A helical minibinder against cytochrome c oxidase subunit VIb

The starting design is a 77-residue minibinder that lays its first two helices along a helical stretch of cytochrome c oxidase subunit VIb from Saccharomycetales.

Target sequence: MGLFSSSSTSSETPDLTKKSTRALCWEARDSFFACLDKNNIIDAIENSKEATAQCGSQEKDFEKDCVGSWVEYFKQKRTMEYNKAKMMESLAAQNAIKLEERIKFQEAPPAKK

Starting design: SLKAAKEKALAKLAKVAMKGLKKYSRIFKSGNVTEKDVKALSRFLEKHEELAERILDGKSEEEIEQVMKELDELEKQ

Computed backbone of the complex, before any changes:
């Protein structure tokens, strides 16, 4: 097992500070995320079986070009950005409901002060 | 080495992101979302992205070690 991945030194990663390496990683990421979008997959980690089944070839390219740590980072970041947007929508909806209830309960909104 | 430090920092970055994802996914699924939760998530994402950029652009092990310390602090939130 020691030479399982030829990375027994654990240093076999693309250097993303190089423009060409970074471009390949970004392109593979975008391709994978486009596939996820097409298949309505948001959380690629929670739904990893479906993501691999539908987008496995793009996922393999992403994993090869970006290293595993960056792959996980981008997947998690995408999910959290989506969750942030949904949380903002939920909060706005709650605030709208509260305002509507105050209007009906008091028959008129409080005067602004 | 710088390369080894960056790889360690990237692994930690992903671990911290997973903890954040787990926490905020539970809040979202609960349906009980507050302004504090949205602000906390926004601050988390901003800091996390800042740290990711510093790993990418870092030129010394000392810079990466500082990022590791800040990741530890972010993880505790």

At one end of the interface, binder L10 meets target W70, and binder L13, H48 and A52 gather around target Y73. In the middle, binder L21, F44 and L45 cover target M80. At the other end, binder F28, V33 and V38, in and around the connecting loop, rest against target M87. Every structure here is predicted, and every verdict on binding is computed from those models, not measured.

The first mutant is M18R, in helix 1, where the methionine only grazes target I45 and Q76. Predicted binding strength seems level with that of the starting design, which remains the incumbent, the best design so far and the parent of the next mutant. The arginine forms a salt bridge to target E72 and a backbone hydrogen bond with Q76, but competition from water may leave little net gain.

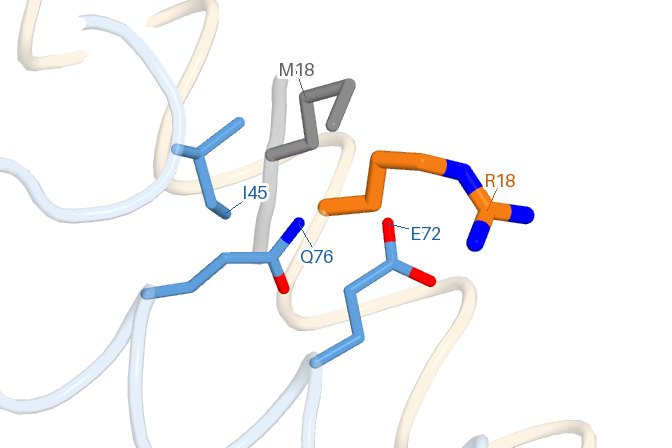
M18R beside target I45, E72 and Q76, with the old side chain gray, the new one orange and target residues blue. Each close-up shows one of several predicted models, with close polar atoms joined by dashes; only those that persist from model to model count as bonds in the text.

G20V replaces a helix 1 glycine in marginal contact with target M80. The predicted effect on target engagement is negligible. Valine makes the same faint contact, so its added carbons probably bury little of the target.

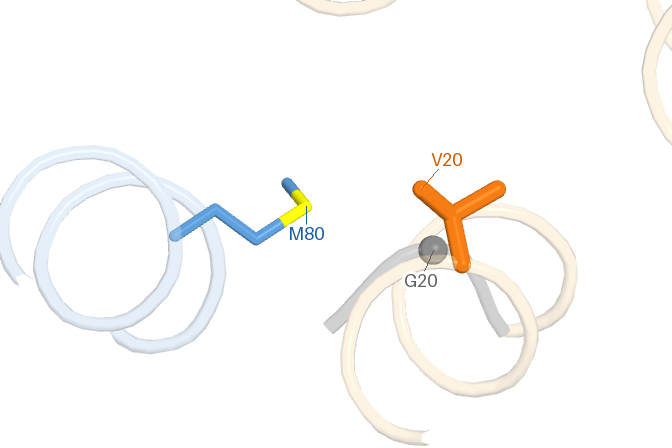
G20V with target M80.

K29R changes a helix 1 lysine that forms a salt bridge with target E46. In the model, it likely leaves complex formation unaffected. The arginine finds no stable partner on the target, which suggests that this salt bridge is dispensable.

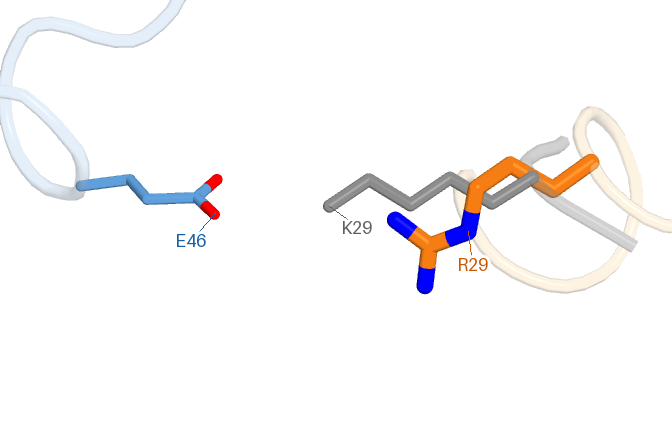
K29R with target E46.

L10F puts an aromatic ring in helix 1 where leucine lies against target W70. Computed binding strength seems on a par with the incumbent's. Phenylalanine keeps that contact, while binder A14 gains target Y73 and binder E49 loses target K77, perhaps an even exchange.

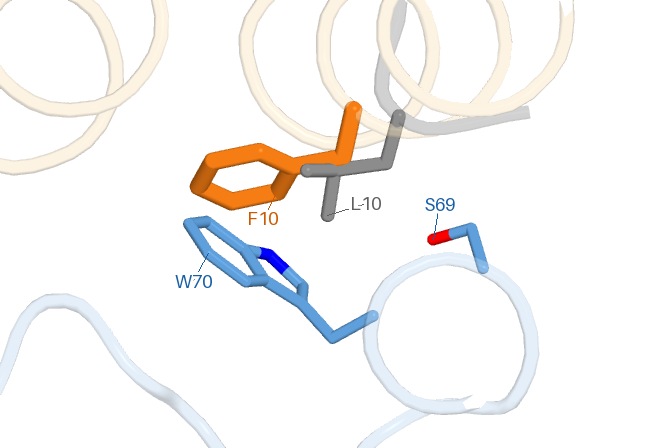
L10F with target S69 and W70.

E35N removes the charge from a residue early in helix 2 that leans on target L91. Modelled engagement is comparable to the incumbent's. The shorter asparagine hardly reaches L91, so the glutamate's contact there is probably worth little.

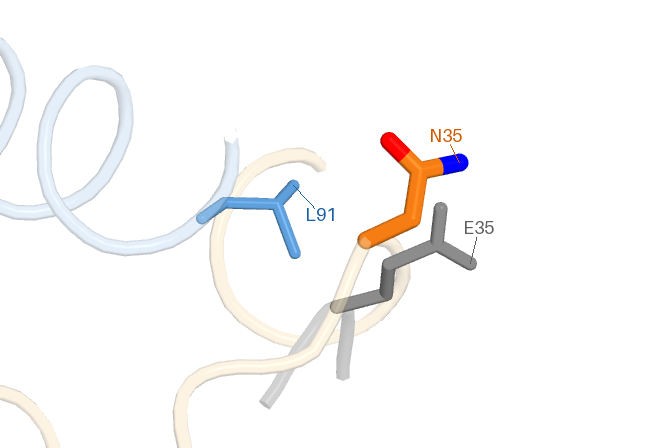
E35N with target L91.

F28L replaces a ring near the end of helix 1 that rests on target K86 and M87. It is predicted to favor complex formation, and this mutant becomes the incumbent. Leucine keeps both partners and adds target N83, while binder Y24 reaches target M87 and binder V33 reaches target S90. A smaller side chain that is still hydrophobic may let this whole end settle more snugly.

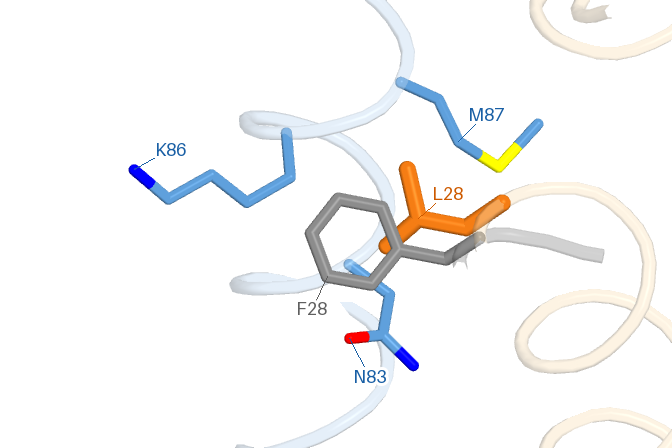
F28L with target N83, K86 and M87.

With F28L in place, L10F comes up again, the leucine now touching target S69 as well as W70. Expected binding strength seems level with the incumbent's. The ring holds W70 but not S69, and apparently offers the tryptophan nothing that leucine does not.

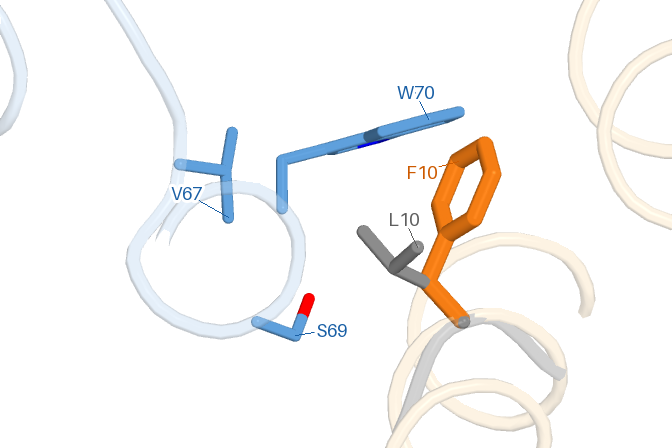
L10F with target V67, S69 and W70.

L41I moves the branch point of a helix 2 side chain lying against target K84 and M87. Its computed effect on engagement is negligible. Isoleucine adds target M80, but binder L21 loses target Q76 and binder S25 loses its hydrogen bond to target N83, so gain and loss may cancel.

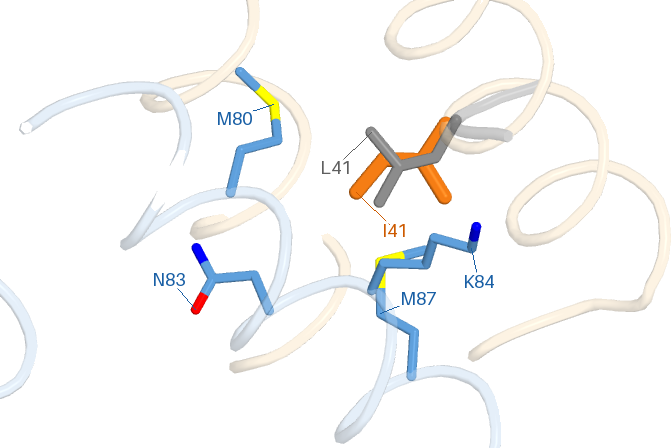
L41I with target M80, N83, K84 and M87.

V33F enlarges a loop residue that touches target M87 and S90 and makes a backbone hydrogen bond with target Q94. Complex formation is predicted to be essentially unaffected. The ring adds target L91 but gives up the hydrogen bond. Binder L41 gains target M80, binder Y24 and L41 lose target M87, and binder L45 loses target K84. The bulk seems simply to redistribute the packing.

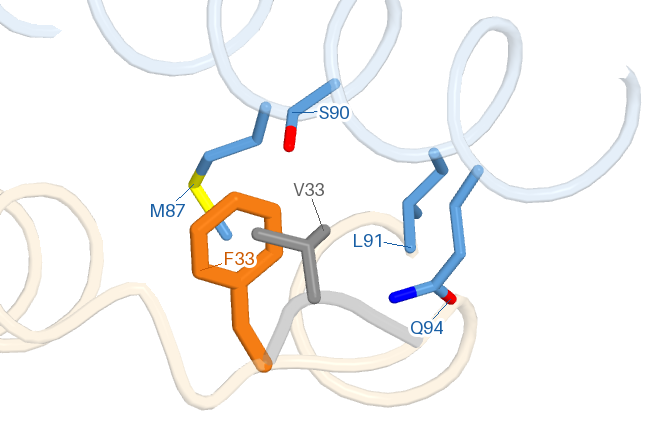
V33F with target M87, S90, L91 and Q94.

K6Q neutralizes a lysine early in helix 1 that lies against T17, in a target loop. Predicted binding strength seems unchanged. Glutamine only brushes T17, suggesting that this peripheral contact carries little weight.

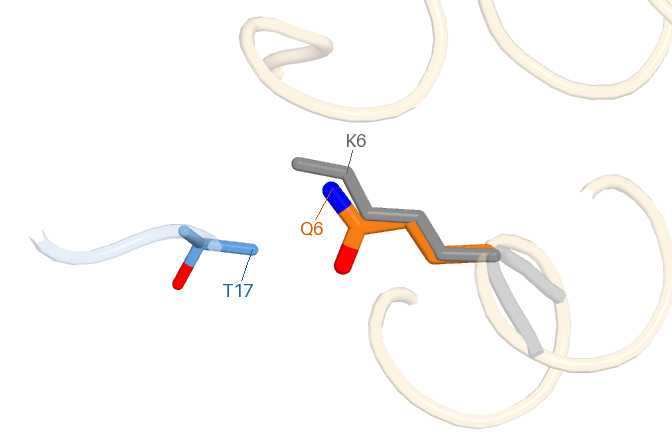
K6Q with target T17.

A11K puts a long, charged side chain in helix 1 where alanine skims target S69. Modelled engagement stays comparable to the incumbent's. Lysine makes no more of S69 and probably extends into solvent, while binder L21 slips off target Q76 at no evident cost.

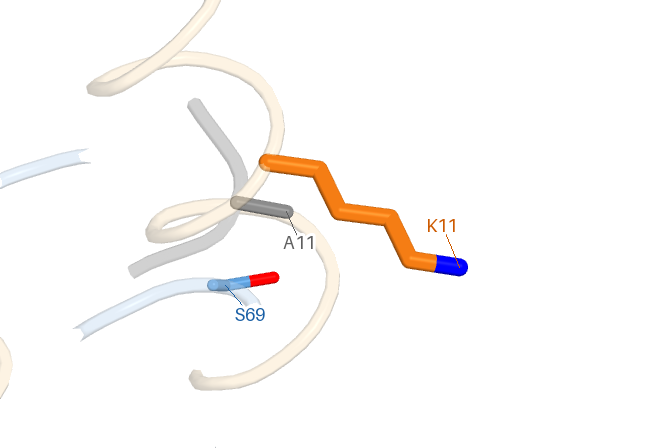
A11K with target S69.

L10A cuts the helix 1 leucine that touches target S69 and W70 back to a methyl group. The model suggests that it favors complex formation, and it joins F28L in the incumbent. Alanine still touches W70, and binder I55, on helix 2, now reaches that ring too. Since phenylalanine is no worse than leucine, this is not a simple penalty on size. Both larger residues may occupy room that alanine frees for helix 2.

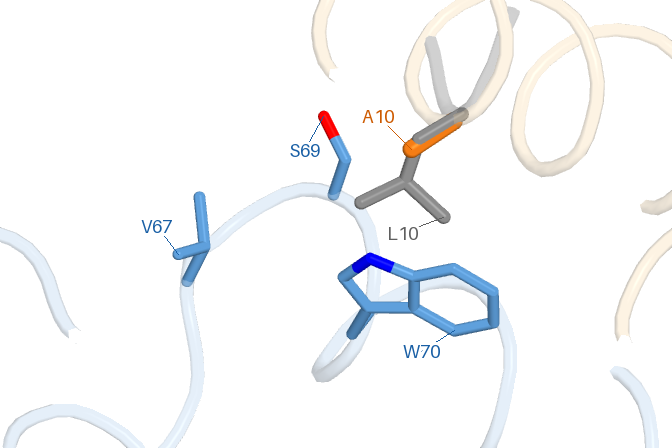
L10A with target V67, S69 and W70.

H48S replaces a helix 2 histidine that sits against target Y73. Predicted binding strength seems higher than the incumbent's, and the replacement is carried forward with F28L+L10A. Serine itself scarcely meets Y73, but binder A17 now contacts that tyrosine and binder L41 contacts target M80. The likely benefit is that removing the imidazole lets neighboring nonpolar residues close in.

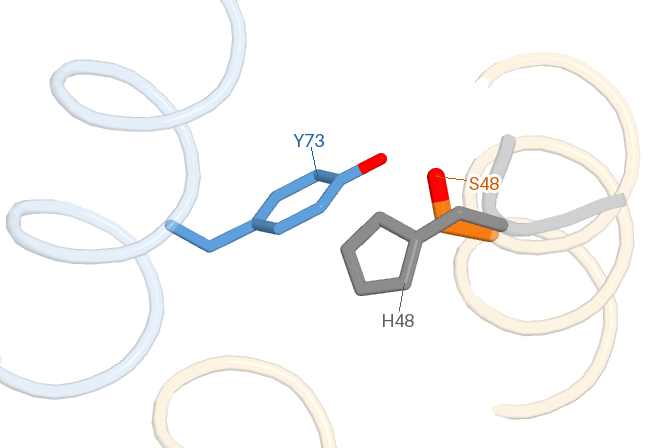
H48S with target Y73.

A17L enlarges the helix 1 alanine lying against target Y73 and Q76. The computed effect on engagement is negligible. Leucine extends to target K77 and M80, and binder L56 gains target R22, while binder L41 loses target M80. The new side chain may largely be taking over surface that was already covered.

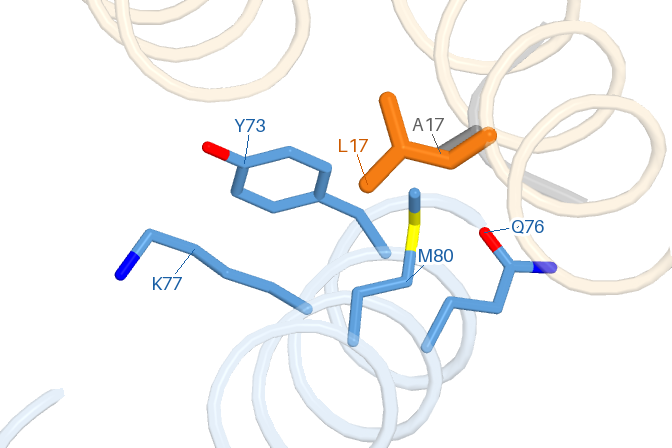
A17L with target Y73, Q76, K77 and M80.

M18F changes a helix 1 methionine that by now rests on target I45 and Q76, with a backbone hydrogen bond to the latter. In the model, it likely leaves complex formation as it is. Phenylalanine keeps both interactions with Q76 and loses I45. With arginine also tolerated earlier, the choice of side chain seems to matter little here.

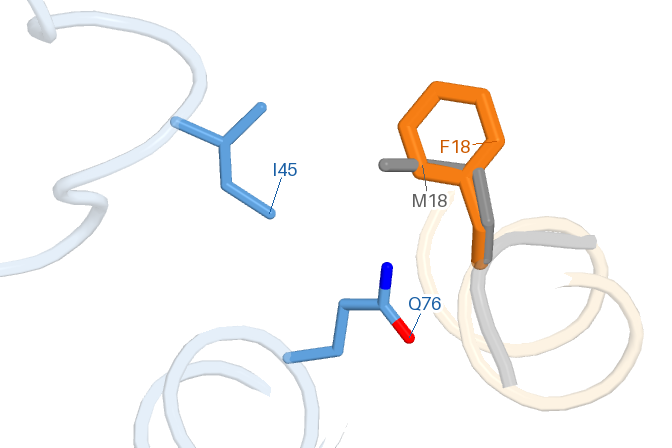
M18F with target I45 and Q76.

L21S puts a small polar residue in helix 1 where leucine spans target Q76, T79 and M80. Expected binding strength seems level with the incumbent's. Serine still touches Q76 and M80 and hydrogen bonds to Q76, while binder A14 gains target E72. This may offset the loss of hydrogen bonds from binder A14 to target Q76 and binder S25 to target N83, and of binder M18's contact with target I45.

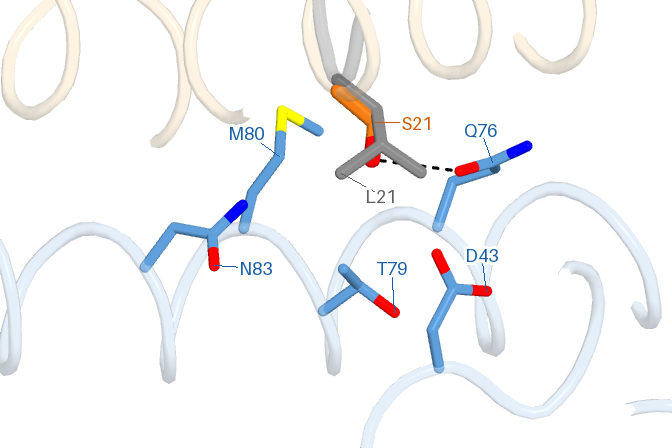
L21S with target D43, Q76, T79, M80 and N83.

I55K introduces a charge late in helix 2, where isoleucine lies against target W70. Predicted engagement is sharply reduced, and the incumbent stays. Lysine still contacts W70, but binder L13 no longer does. That modest change in contacts hardly explains so large a drop. The likelier cost is drawing a charged group out of water into the nonpolar cluster around the tryptophan.

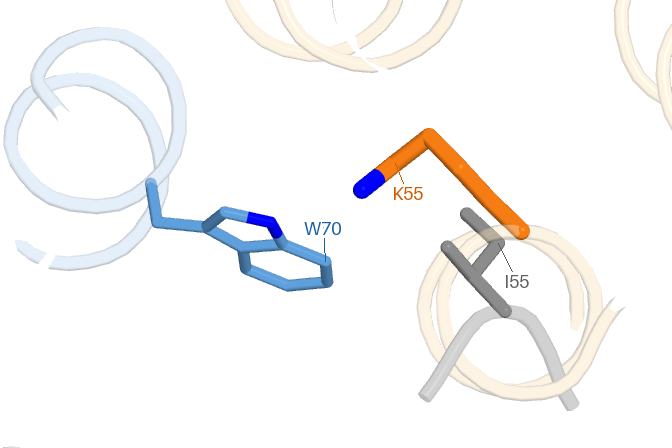
I55K with target W70.

L41F places a ring in helix 2 where leucine now touches target M80 and K84. It is predicted to leave complex formation about the same. Phenylalanine adds target N83 and M87, but binder V38 loses target M88 and binder L45 loses target E81. As with isoleucine, local gains seem to be paid for elsewhere.

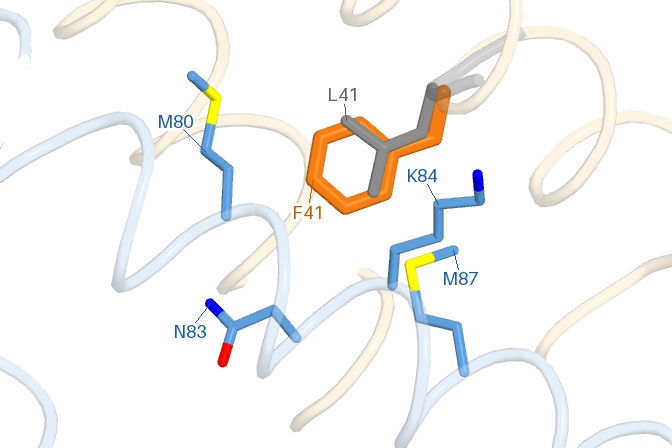
L41F with target M80, N83, K84 and M87.

The best design of the series is L10A+F28L+H48S. It is predicted to bind far better than the starting design, and its interface is modelled with confidence.

Final design: SLKAAKEKAAAKLAKVAMKGLKKYSRILKSGNVTEKDVKALSRFLEKSEELAERILDGKSEEEIEQVMKELDELEKQ

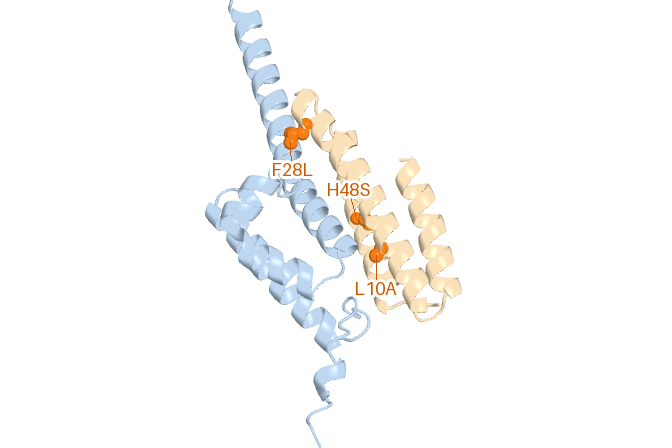
The final complex, with the target pale blue, the binder pale orange and the side chains of L10A+F28L+H48S as orange spheres.

What the predictions favor against this target is a continuous nonpolar face fitted around its W70, Y73, M80 and M87. Binder A10, L13, A52, I55 and L56 surround the tryptophan, and binder L13, A17 and A52 meet the tyrosine. The target supplies the large rings at this end, and the binder appears to do best by leaving them room, with alanine at position 10 and serine at 48. Binder L21, L41, F44 and L45 cover target M80, while binder Y24, L28, V33 and V38 enclose target M87, with leucine preferred to phenylalanine at 28.

Polar contacts border this face, including backbone hydrogen bonds from binder A14 and M18 to target Q76 and salt bridges from binder E49 to target K77 and binder D57 to target R22, though no mutant tests those bridges directly. The replacements tried at binder positions 6, 11, 18, 20, 21, 29 and 35 make little predicted difference, and extra bulk at 17, 33 or 41 only trades some contacts for others. The models favor small or moderate side chains at 10, 28 and 48 and a hydrophobic one at 55, where lysine against target W70 is the clearest thing to avoid.